# A minibinder against a bacterial phosphoribosylglycinamide formyltransferase

We begin with a 90-residue minibinder that lays its third and fourth helices against a helix and the adjoining loop of its target. That target is a bacterial phosphoribosylglycinamide formyltransferase, or possibly one domain of it.

Starting design: MASVEEIKKKAYKLVEDVSKASGIKISKKFYRNLKKVLDQLEKEGSVDLTKFANLAEKLFDIIFKLPKKTERRLKKMVIEVLKNIAERVQ

Target: MNTIKAKIKMLAVSRGTTLKNLAIRLSELTEENYSYNSLLGKLNRESLSLKEAQFIAKILDYKLEFIDLQK

Nothing here is measured: the structures are computed, and each mutation's effect is inferred from the predicted interface.

Binder helix 3 makes most of the contacts. Its L49, F52 and A53 gather around target M10, its A56 and F60 cover target V13, and its N54 and E57 engage target K9. From helix 4, L82 meets target V13, while K75 and I79 rest on target G16 in the loop.

Each trial mutates the best binder so far, which we call the working design.

## The binder's N terminus and the patch at target M10

Our first trial is M1P, at a loop residue with no steady contact with the target. Following this mutation, predicted binding is essentially unaltered. Proline makes no steady contact either, which probably explains the indifference, and we keep M1.

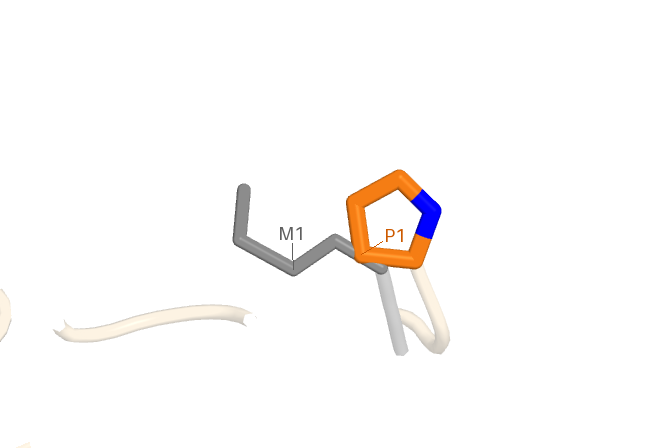
M1P is shown with the old side chain gray and the new one orange; target residues, blue in close-ups, are too distant to be drawn here. Dashes in these pictures mark polar contacts in a single prediction; the text goes by what most predictions agree on, which may be fewer bonds.

Next comes F52L, where the phenylalanine lies against target M10. Introduced into the binder, it gives a greatly improved predicted affinity, and it joins the working design. Leucine touches the same methionine, so the contacts alone don't explain the gain. Perhaps a smaller aliphatic side chain fits more easily than a rigid ring.

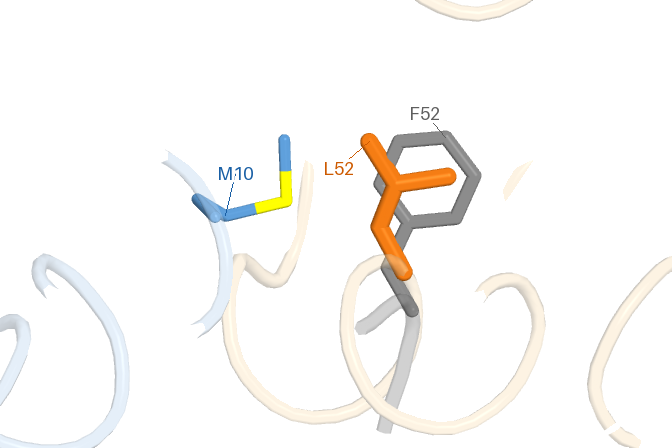
F52L is shown beside target M10.

## Along the target helix and into its loop

Now we pair A53L with E57Y. The alanine touches target K9 and M10, while the glutamate forms a salt bridge with target K9 and touches target T18. This variant is predicted to bind far more weakly than the working design. It has no reliable placement on the target. Crowding at 53 and loss of charge at 57 are both plausible causes, and we cannot separate them.

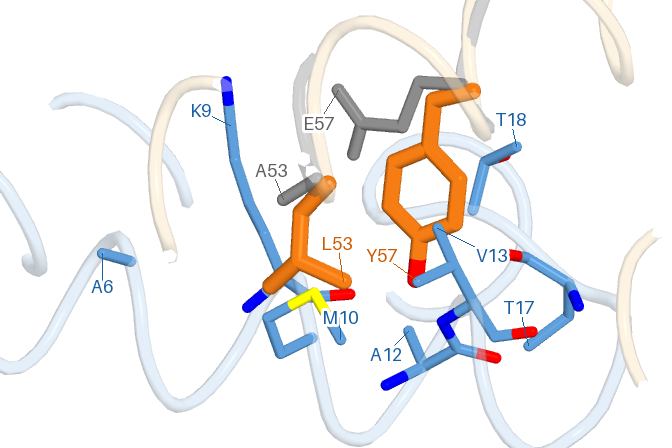
A53L and E57Y are laid onto the earlier design's pose, near target K9, M10, V13 and T18.

On helix 4, L82K replaces a leucine that rests on target V13. With this mutation, modelled binding is sharply reduced. The lysine instead touches target M10 and hydrogen-bonds to target S14, and binder L49 picks up target K7. These additions apparently cannot pay for removing hydrophobic cover from the valine and bringing a charge into a nonpolar patch.

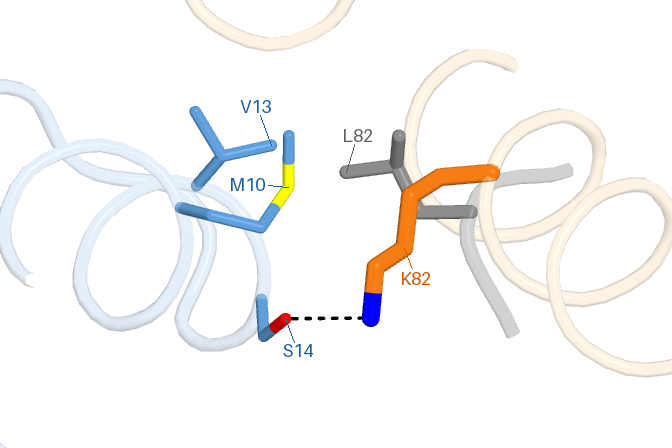
L82K is shown with target M10, V13 and S14.

A56E changes another neighbor of target V13, this time on helix 3. It gives a computed affinity that is severely compromised, and no dependable bound arrangement emerges. A space that suits alanine probably cannot take a long, charged side chain.

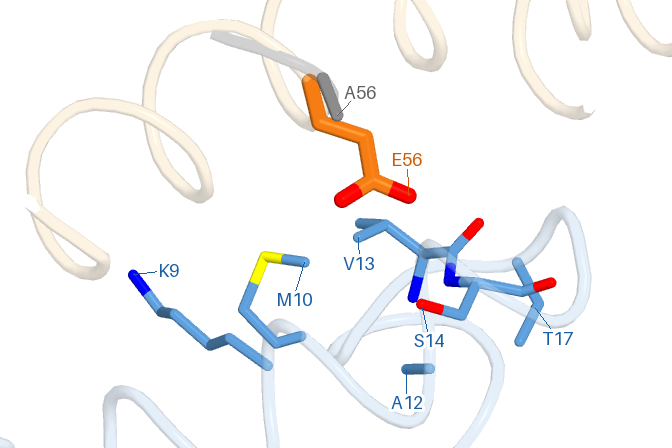
A56E is laid onto the earlier design's pose, near target M10, V13 and S14.

We then combine E57D and F60A. The glutamate pairs with target K9, and the phenylalanine spans target V13, G16 and T18. This variant is expected to bind much more weakly than the working design. Its position on the target is uncertain. Shortening the acid could strain the salt bridge, and removing the ring could leave a hollow, but this trial cannot apportion the blame.

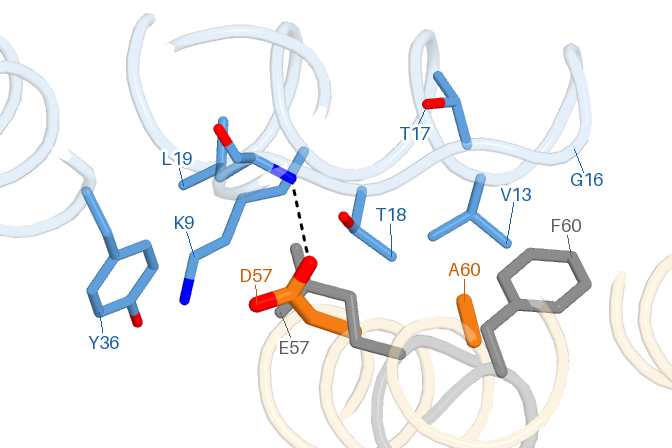
E57D and F60A are shown with target K9, V13, G16 and T18.

Back at position 52, L52Y replaces the leucine that contacts target M10. Following the mutation, predicted binding falls steeply. Tyrosine makes no steady target contact, and binder L49 loses target N2, although binder L82 gains target S14. As with phenylalanine, a ring may simply be too bulky here.

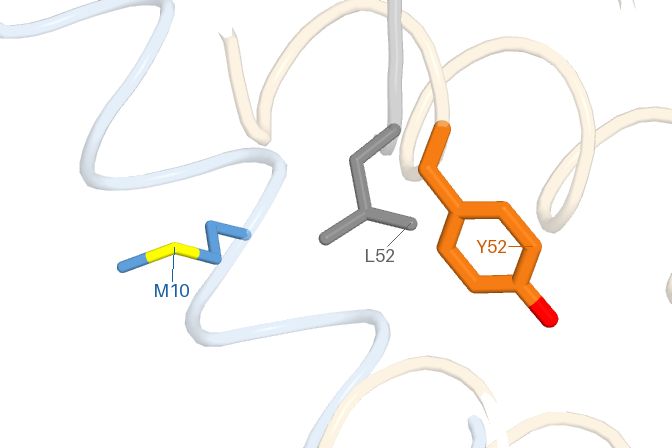
L52Y is shown beside target M10.

L49M and E57N come together, altering a leucine that touches target N2 and M10 and the glutamate that pairs with target K9. They give a badly compromised predicted affinity, with no trustworthy pose to inspect. Asparagine cannot form a salt bridge, which is a likely contributor, but the methionine's own effect is unknown.

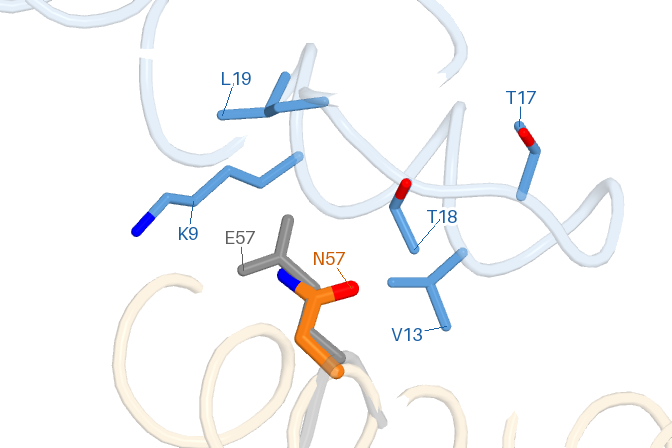
E57N is shown with target K9, V13, T18 and L19.

What about changing position 57 alone? E57M replaces the glutamate lying against target K9 and T18. This variant is predicted to show far weaker binding than the working design. Methionine touches target K9, V13 and T18, but the salt bridge is gone, and binder F64 loses a contact with target T18. Nonpolar packing seems a poor substitute for the charge pair.

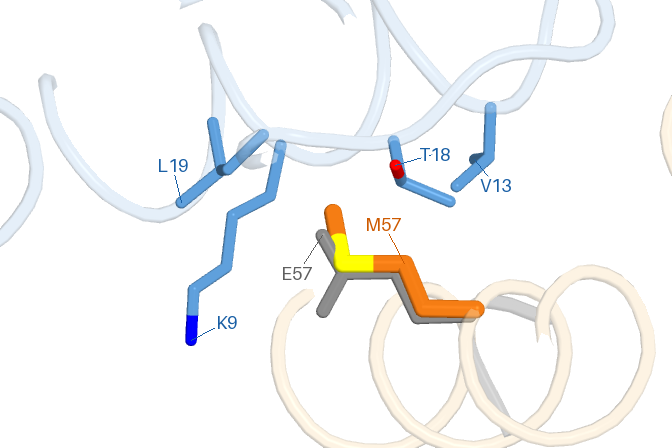
E57M is shown with target K9, V13, T18 and L19.

E57P puts proline in place of that same partner of target K9. After this mutation, computed binding is greatly reduced, and the complex cannot be modelled with confidence. Proline has no charge and lacks the backbone NH that a helix uses, so it may also distort helix 3.

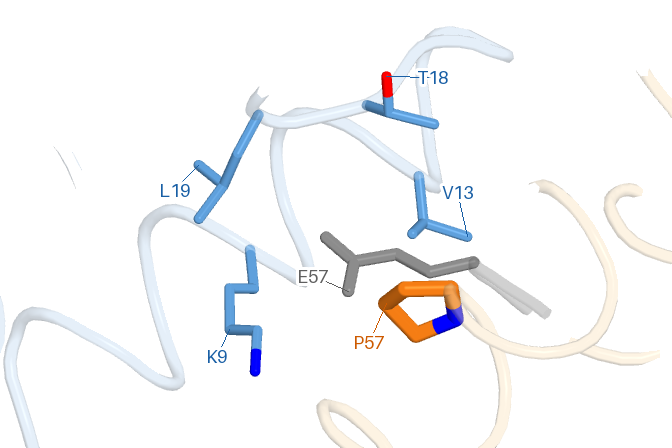
E57P is shown near target K9, V13, T18 and L19.

L52D exchanges the leucine on target M10 for an acid of similar size. It leaves the predicted affinity severely compromised, with no reliable docking. Burying a carboxylate beside methionine is probably costly, which suggests that position 52 needs nonpolar character as well as a suitable size.

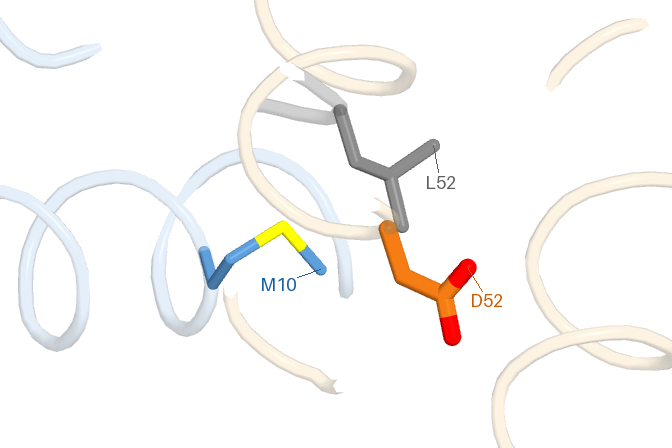
L52D is laid onto the earlier design's pose, beside target M10.

Now we take E57D by itself, keeping the charge that faces target K9 and removing one methylene. The variant is expected to bind far more weakly than the working design, and it has no well-defined pose. So this mutation is damaging even without F60A. Presumably the acid needs glutamate's reach, and aspartate is also less comfortable in a helix.

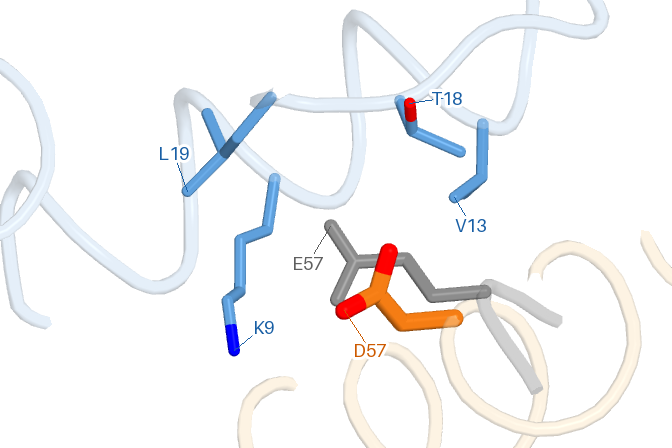
E57D is shown with target K9, V13, T18 and L19.

F60N puts a small amide where the ring covers target V13, G16 and T18. Following this mutation, modelled binding drops sharply. We have no dependable contacts to read, but asparagine probably cannot cover the broad surface where the target helix turns into its loop.

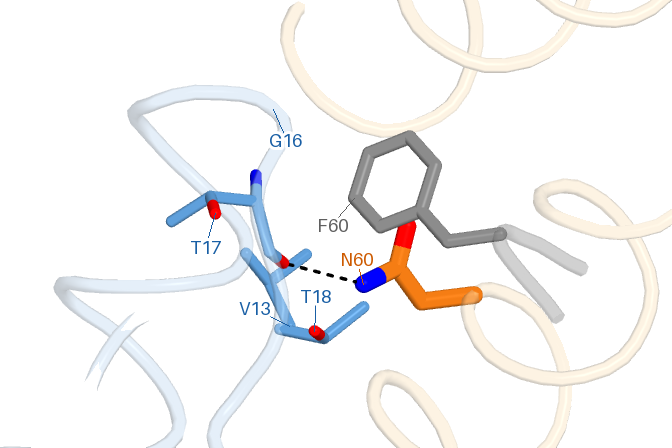
F60N is shown with target V13, G16, T17 and T18.

N54Q with E57H changes both polar partners of target K9, which supply a hydrogen bond and the salt bridge, respectively. Together they give a heavily compromised computed affinity and an uncertain placement. Losing glutamate could be enough, judging by the single mutations at 57, so we cannot judge glutamine at 54. The working design still carries only F52L.

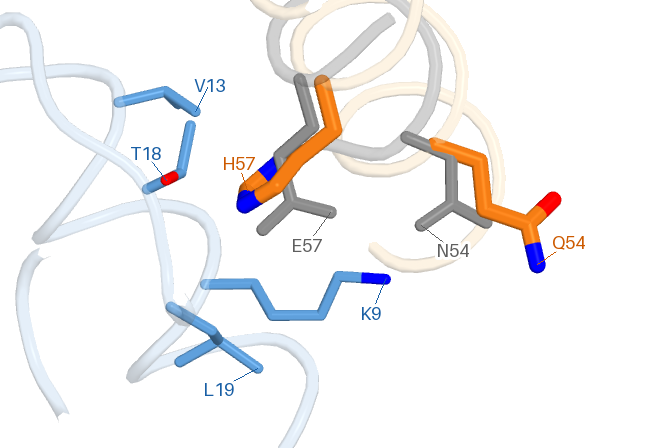
N54Q and E57H are shown with target K9, V13, T18 and L19.

## Around the rim of the interface

Further along helix 4, A86M replaces an alanine with no steady target contact. This variant is predicted to bind more strongly than the working design, and we carry it forward. The new methionine reaches target M10. Its long, flexible side chain likely extends the hydrophobic patch across a gap that alanine cannot span.

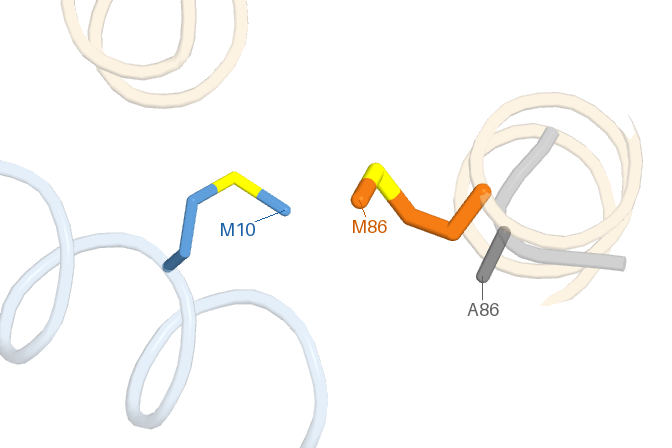
A86M is shown beside target M10.

Next we pair T50V with F60Y. The threonine only grazes target M1 and A6, while the phenylalanine covers target V13, G16 and T18. Following these mutations, predicted binding is enhanced, and both enter the working design.

Valine settles against target A6. Tyrosine keeps the ring's contacts, adds target T17 and hydrogen-bonds to the backbone of target V13. Binder L49 also gains target A6, and binder A53 gains target V13. Closer packing and the new hydrogen bond may both help, but neither mutation is tested alone.

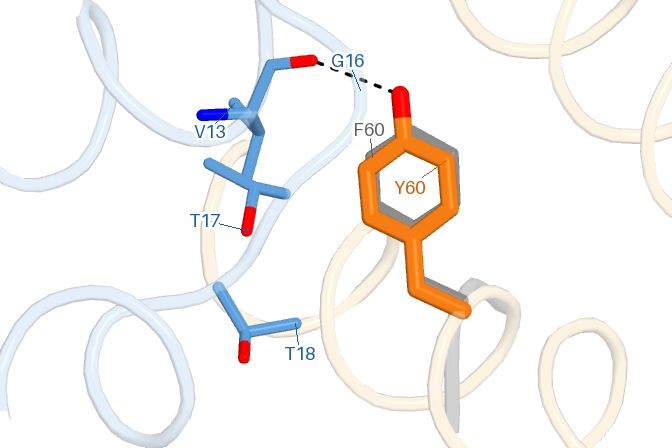
F60Y is shown with target V13, G16, T17 and T18.

D48P lies in the loop before helix 3, where the aspartate has no lasting contact with the target. Introduced into the binder, it gives a predicted affinity that is about conserved. Proline also stays free of steady contact, so the position seems to matter little to the interface, and we keep D48.

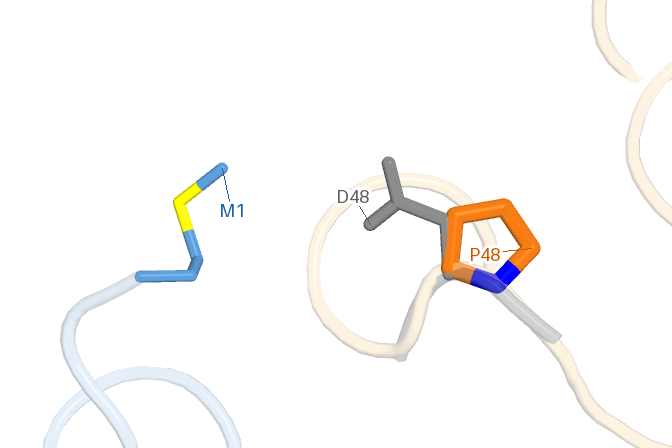
D48P is shown with target M1.

On helix 4, I79H replaces an isoleucine resting on target G16. This variant is expected to bind more weakly than the working design, so I79 stays. Histidine hydrogen-bonds to the backbone of target S14 but gives up the glycine contact. Glycine leaves its backbone open to close packing, and that fit may be worth more than the polar bond.

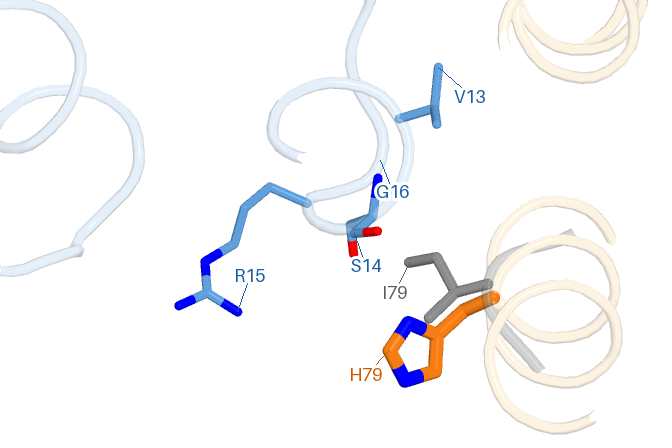
I79H is shown with target V13, S14, R15 and G16.

## The interface as a whole

The best design of the series carries T50V, F52L, F60Y and A86M. It is predicted to bind far better than the starting design, and its interface is modelled with confidence.

Final design: MASVEEIKKKAYKLVEDVSKASGIKISKKFYRNLKKVLDQLEKEGSVDLVKLANLAEKLYDIIFKLPKKTERRLKKMVIEVLKNIMERVQ

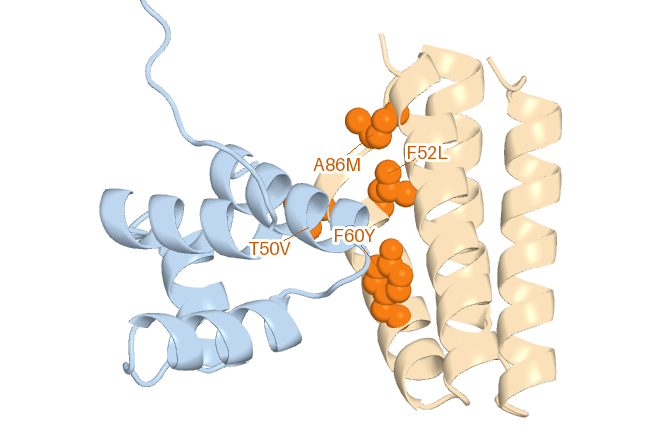
The whole final complex is shown with the target pale blue, the binder pale orange and the side chains that differ from the start as orange spheres.

So what does this target want? The predictions favor a fitted hydrophobic surface over target M10 and V13: leucine at binder positions 52 and 82, a small alanine at 56 and a long methionine at 86. Binder L49, V50 and A53 complete that surface toward target A6, though none is tested alone.

At target K9, they favor glutamate at binder position 57, apparently for both its charge and its length, with binder N54 adding a hydrogen bond. At the target loop, they favor isoleucine at 79 and an aromatic ring at 60, where tyrosine does best in the company of V50.

They argue against charged side chains at binder positions 52, 56 and 82, rings at 52, a small polar residue at 60, histidine at 79, and shortening or neutralizing the acid at 57.